Engineer: What is the target, and where does the binder sit?

Analyst: It is the peptidoglycan-binding protein LysM from Alphaproteobacteria, possibly just one domain. The site is a strand and its adjoining loop, together with a short helical stretch nearby. Every structure and binding change here is computed, reflecting how a prediction rates each variant's interface, with nothing measured.

Engineer: The target sequence is MVVTLDIQQPQPYDLVTETIQIAGMAAAFEGTMTVRLSDGHDEFATHIQVGATGLKQFQGAVTVPPETAFTLSRVFLTLADDTGNENGPKVTIPILYGPLILPGYSGWQPYTVQPGDTLIGVAQRMYGTPDYGPIFAANQDILDNANEIYSGQVLRIPRNDI

The starting binder, a nanobody numbered sequentially along its chain, is QVQLVESGGGLVQAGGSLRLSCAASGRTSSVVRYGWFRQAPGKERDIVAAIITSDGSTYYADSVKGRFTISRDNAKNTVYLQMNSLKPEDTAVYYCNAERSIPGTDGSLFSWGQGTQVTVSS

Predicted starting complex, target first:
Amino acid sequence: MVVTLDIQQPQPYDLVTETIQIAGMAAAFEGTMTVRLSDGHDEFATHIQVGATGLKQFQGAVTVPPETAFTLSRVFLTLADDTGNENGPKVTIPILYGPLILPGYSGWQPYTVQPGDTLIGVAQRMYGTPDYGPIFAANQDILDNANEIYSGQVLRIPRNDI
Amino acid sequence: QVQLVESGGGLVQAGGSLRLSCAASGRTSSVVRYGWFRQAPGKERDIVAAIITSDGSTYYADSVKGRFTISRDNAKNTVYLQMNSLKPEDTAVYYCNAERSIPGTDGSLFSWGQGTQVTVSS
């Protein structure tokens, strides 16, 4: 399989802050890439400057402006290395927009579900409140239902204090 | 910010016409461009037409030039797509969008409607 553009950071379903570090591999690139972030209703699009960090490796960053009005925390990131050419290489991955999940989001810690746990109970231990909304939103890739968690699952617990 | 609701889709015979409407509400005074896009099953969403709010200039994809017309009624905050001489390949979900620029950057914010289905039978 020939990969002409591949994202290595973020990975699918990574929790991100307002400034998203982007890194990956490209067969060729011009130093400018197009980034689009969309929740299906609201979209932010811009260009970023990327720098080479090794043979065919690149890195850059995009900052989501405060005017962006996402209503869904699962956001699709599309990266393309050929502005204005719709047929250029591009890649799309889902990410989790942390600032919408938890105000002031700064990172997350893992938690392994114990026998008898509920999301309410985990939220009470981790946040001091039964509001599990941030935990459910941060684990959309593995949780279909807030009432169904299983011993041994590793949950991402969003934090705004780290 | 900007809410968009499309209407006017439906089933039509080849060679027929439809007029799509996009009702805009919210911060519509900040919109710099309205556009119509379409997405056929299994394909990416493609631009169809656009209109610039400041001067009314328009853009059309080559596949629809001469057949489709975008227009805008400022009093109703409504954007239209008049679709004439419809072909089966025009079958798609049609989306309205609104673009707002971000001052001091080359970035843009887009709002999208829910879409309206257009089906052209042969």

How do they meet?

Analyst: Mostly through the binder's CDR3 loop. Binder Ser108, Phe110 and framework Trp112 make backbone hydrogen bonds with target Ala45, Glu43 and His41, respectively. Binder Ile102 and Leu109 pack against target Phe44, and binder Glu44 forms a salt bridge with target Lys90. Each design is compared with its parent, the best so far.

Engineer: Do D106S, G107L and F110H together hurt predicted binding?

Analyst: Yes, badly. In the parent, binder Asp106 hydrogen-bonds to target Thr46 and His47, Gly107 grazes the strand, and Phe110 rests on target Glu43 and Ala45. The variant has no reliable pose. Leucine may crowd the space glycine leaves, but no single change can be blamed.

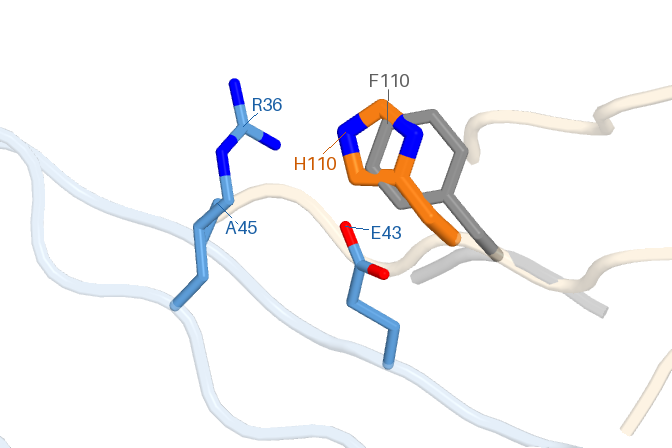
F110H beside target Arg36, Glu43 and Ala45, with the old side chain gray, the new one orange and target residues blue. Each close-up shows one of several predicted models, with close polar atoms joined by dashes; the description keeps to bonds found in a majority of the models.

Engineer: Would D106N tighten or loosen the modelled grip?

Analyst: Neither, likely. The neutral amide keeps the hydrogen bond to target Thr46 and drops the one to His47. Both that bond and aspartate's charge seem dispensable.

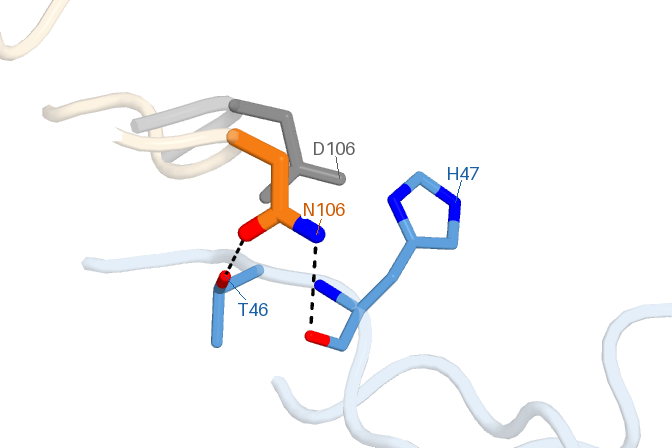
D106N with target Thr46 and His47.

Engineer: Is S101P predicted to be favourable or unfavourable?

Analyst: Neither; it looks neutral. Binder position 101 makes no lasting target contact with either residue, and the loop apparently accommodates proline's rigidity.

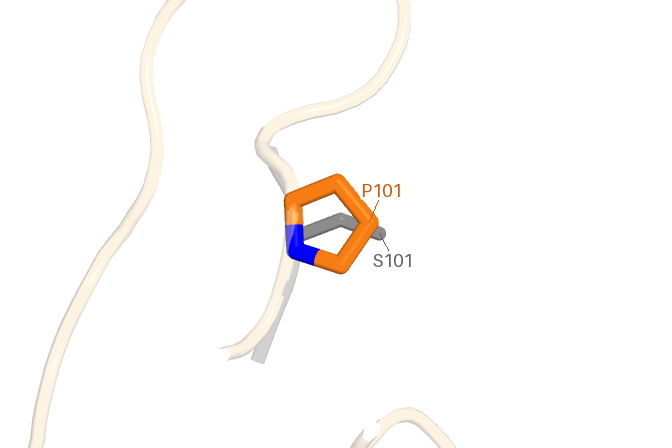
S101P, with no target residue close enough to draw.

Engineer: Quick check on S108N: predicted gain, loss or wash?

Analyst: A wash. Binder position 108 holds target Ala45 through its backbone, which asparagine does too. Binder Asp106 loses its bond to target His47, again at no evident cost.

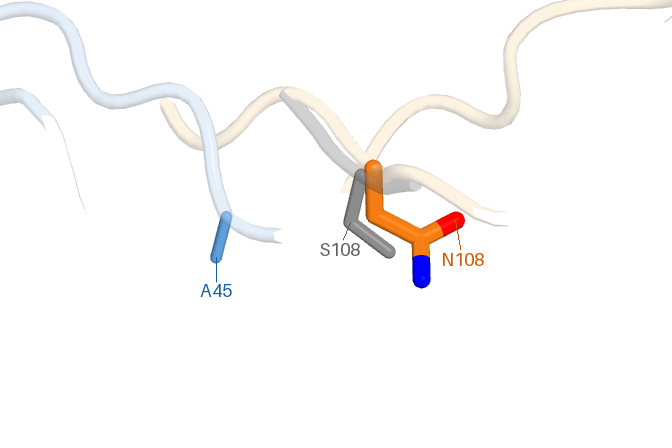
S108N with target Ala45.

Engineer: Is the binder expected to be worse than the parent after S111D?

Analyst: Yes, far worse. Binder Ser111 hydrogen-bonds to target Asp42, and with aspartate there the complex cannot be placed with confidence. Repulsion between neighbouring carboxylates is the likely reason.

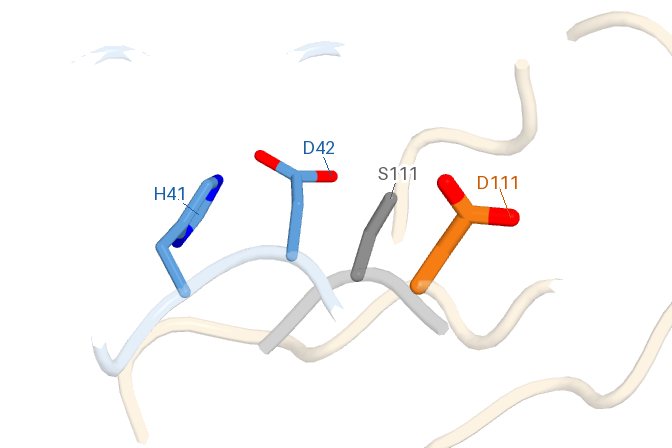
S111D with target His41 and Asp42.

Engineer: Does combining R100Y, L109I and F110H hurt modelled binding?

Analyst: Yes, it does. Binder position 100 loses its faint touch on target Glu67. Ile109 still packs against target Glu67 and Thr68 but loses Phe44. His110 keeps the backbone bond to target Glu43 but no longer packs on Glu43 or Ala45. Thinner nonpolar contact may explain the loss, though the changes aren't separated.

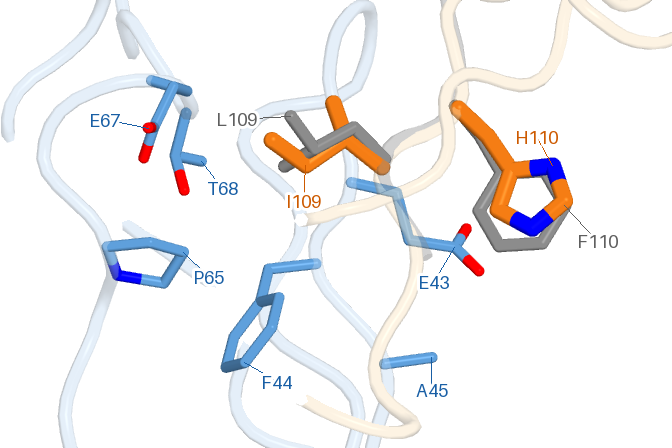
L109I and F110H near target Glu43, Phe44, Ala45, Glu67 and Thr68.

Engineer: Would R100D, D106W and L109F tighten or loosen the predicted grip?

Analyst: Loosen it greatly, leaving no dependable pose. The changes put an acid near target Glu67, a large ring where aspartate bonded to target Thr46 and His47, and a bulkier residue against target Phe44. Repulsion or crowding could each contribute.

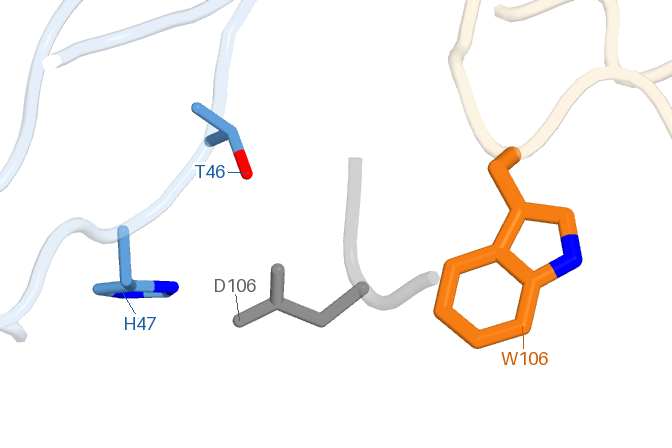
D106W, overlaid on the parent's pose, with target Thr46 and His47.

Engineer: Is I102Y favourable or unfavourable in the prediction?

Analyst: Strongly unfavourable. Binder Ile102 nestles against target Phe44 and Pro65, whereas tyrosine yields no trustworthy pose. This nonpolar patch probably suits an aliphatic side chain better than a long ring ending in a hydroxyl.

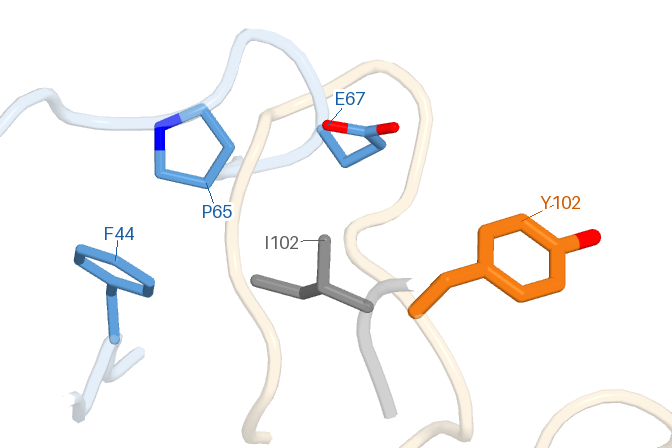
I102Y, overlaid on the parent's pose, with target Phe44, Pro65 and Glu67.

Engineer: And S108F: computed gain, loss or wash?

Analyst: A loss. The backbone bond to target Ala45 survives, and the ring picks up no new partner. The contacts don't explain the decline.

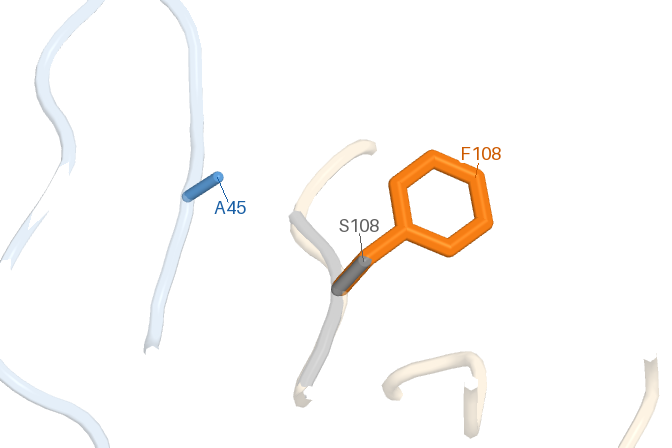
S108F with target Ala45.

Engineer: Is the binder predicted to be worse after S108I?

Analyst: No, about the same. The bond to target Ala45 persists, so a branched nonpolar residue seems acceptable here. The salt bridge from binder Glu44 to target Lys90 disappears, suggesting it isn't essential.

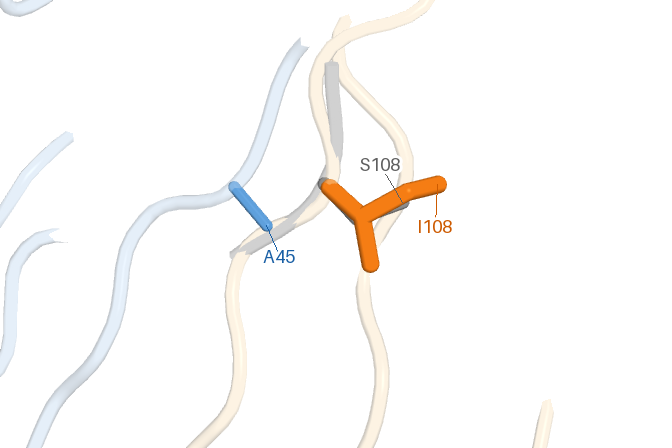
S108I with target Ala45.

Engineer: Do R100Q, G107Y and S111E hurt predicted binding?

Analyst: Yes, severely, and no convincing pose remains. The binder loses a positive charge near target Glu67, gains a ring where glycine skims target Phe44, Ala45 and Thr46, and sets an acid beside target Asp42. The last echoes S111D, though any of them could matter.

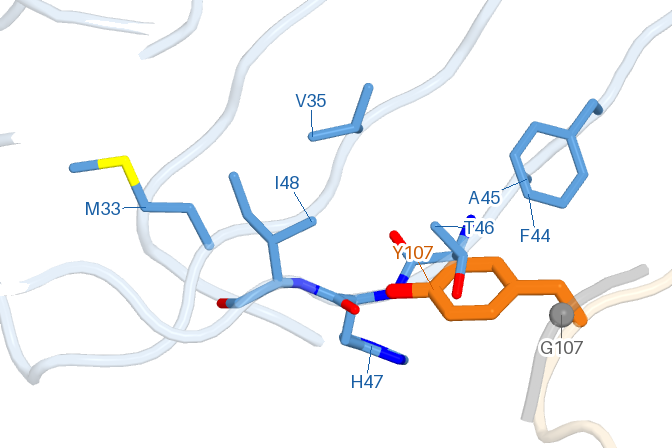
G107Y, overlaid on the parent's pose, near target Met33, Val35 and Phe44 through Ile48.

Engineer: Would S111A tighten or loosen the computed grip?

Analyst: Probably neither. Alanine gives up the hydrogen bond to target Asp42 and only brushes that residue and His41. So the trouble with S111D probably comes from the added acid rather than the missing hydroxyl.

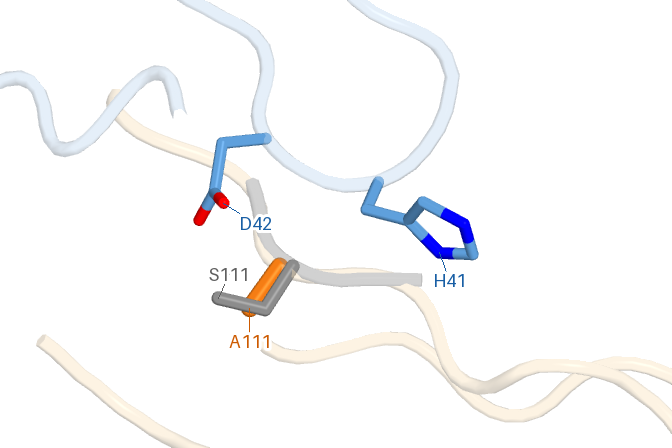
S111A with target His41 and Asp42.

Engineer: Is D106E expected to be favourable or unfavourable?

Analyst: Favourable, and this design becomes the parent. Yet the longer glutamate trades hydrogen bonds to target Thr46 and His47 for glancing contact with them and Phe44, while binder Trp112 stops packing on target His41. The contacts don't account for the gain.

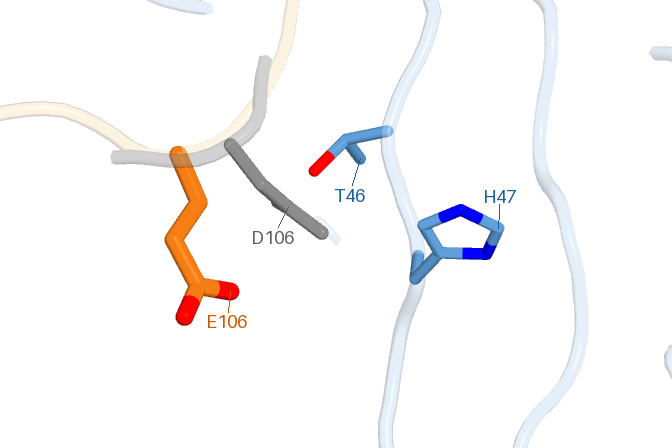
D106E with target Thr46 and His47.

Engineer: On that parent, are I102P, E106Q and S108F a predicted gain, loss or wash?

Analyst: A large loss. Binder Pro102 no longer packs against target Phe44 and Pro65. Gln106 gains a hydrogen bond involving the backbone with target Thr46, and Phe108 retains the bond to target Ala45. The vacated patch is a plausible cause, but S108F also costs something alone, and E106Q alters the residue that just helped.

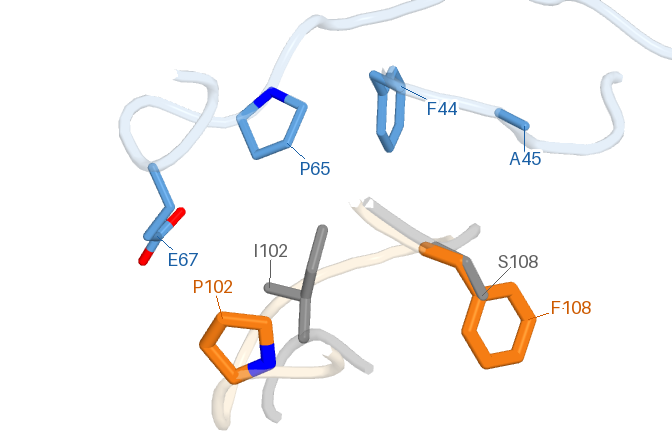
S108F and I102P with target Phe44, Ala45, Pro65 and Glu67.

Engineer: Is the binder modelled as worse than the parent after S108D?

Analyst: Yes, much worse. Where serine bonds through its backbone to target Ala45, aspartate leaves no credible pose. Since the similarly sized asparagine is tolerated in the starting binder, negative charge is the likely problem at a site rich in acidic residues.

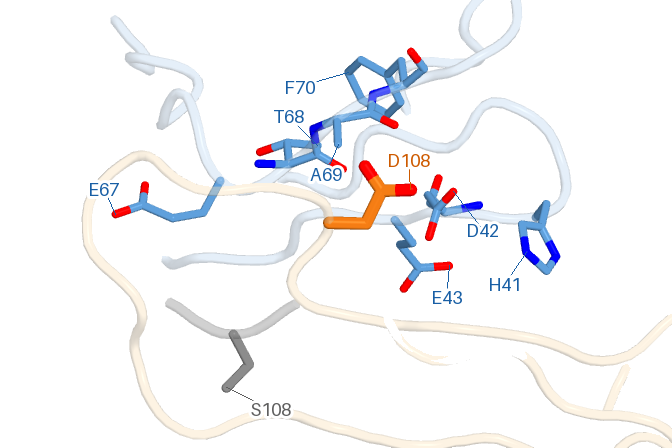
S108D, overlaid on the parent's pose, with target His41, Asp42, Glu43 and Glu67 through Phe70.

Engineer: Do V32I, I102L and S108K hurt predicted binding?

Analyst: No, they help, and all three are kept. Binder position 32, in CDR1, has no steady target contact before or after. Leu102 preserves the packing on target Phe44 and Pro65 and also reaches Glu67. Lys108 keeps the backbone bond to target Ala45. Binder Arg100 gains a salt bridge with target Asp42, while Phe110 loses its packing on target Ala45. Broader packing and added positive charge may suit this acidic site, but no change is isolated, and the lysine shows no salt bridge of its own.

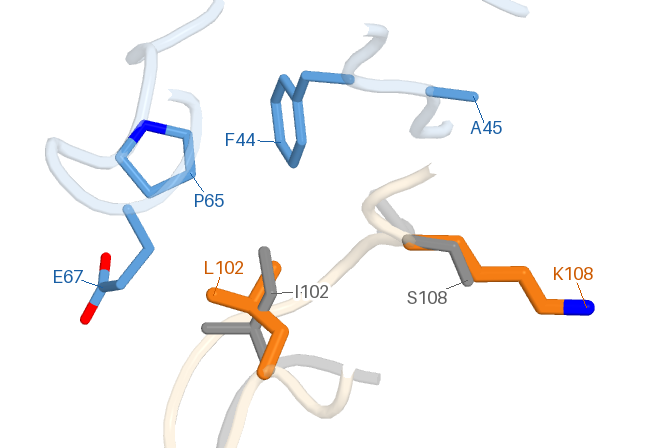
I102L and S108K with target Phe44, Ala45, Pro65 and Glu67.

Engineer: Which design is best overall?

Analyst: That one, carrying V32I, I102L, D106E and S108K. It is predicted to bind far better than the start, with a confidently modelled interface. Its sequence is QVQLVESGGGLVQAGGSLRLSCAASGRTSSVIRYGWFRQAPGKERDIVAAIITSDGSTYYADSVKGRFTISRDNAKNTVYLQMNSLKPEDTAVYYCNAERSLPGTEGKLFSWGQGTQVTVSS

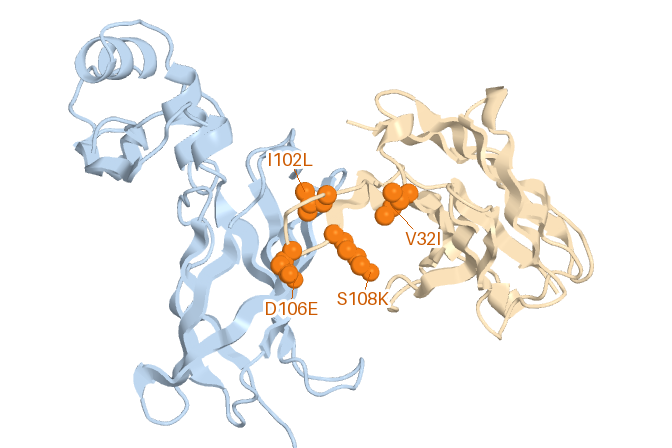
The whole final complex, with the target pale blue, the binder pale orange and side chains that differ from the start as orange spheres.

Engineer: So what does this target want from a binder?

Analyst: The predictions favour a chain that runs along the target's strand, with binder positions 108, 110 and 112 making backbone bonds to target Ala45, Glu43 and His41. They favour aliphatic packing on target Phe44, from leucine or isoleucine at binder position 102 and leucine at 109. The best design also keeps binder Phe110 against target Glu43, and uses Arg100 to engage target Asp42 and the backbone of Glu67.

At binder position 111, small and uncharged serine or alanine serves. Position 108 accepts serine, asparagine or isoleucine, and holds lysine in the best design. Glutamate is preferred at 106, for unclear reasons, so acids aren't unwelcome everywhere.

The predictions argue against aspartate at binder positions 108 and 111, tyrosine at 102 and phenylalanine at 108. Enlarging Gly107 or replacing Arg100, Leu109 or Phe110 also looks risky, though those changes appear only in combinations.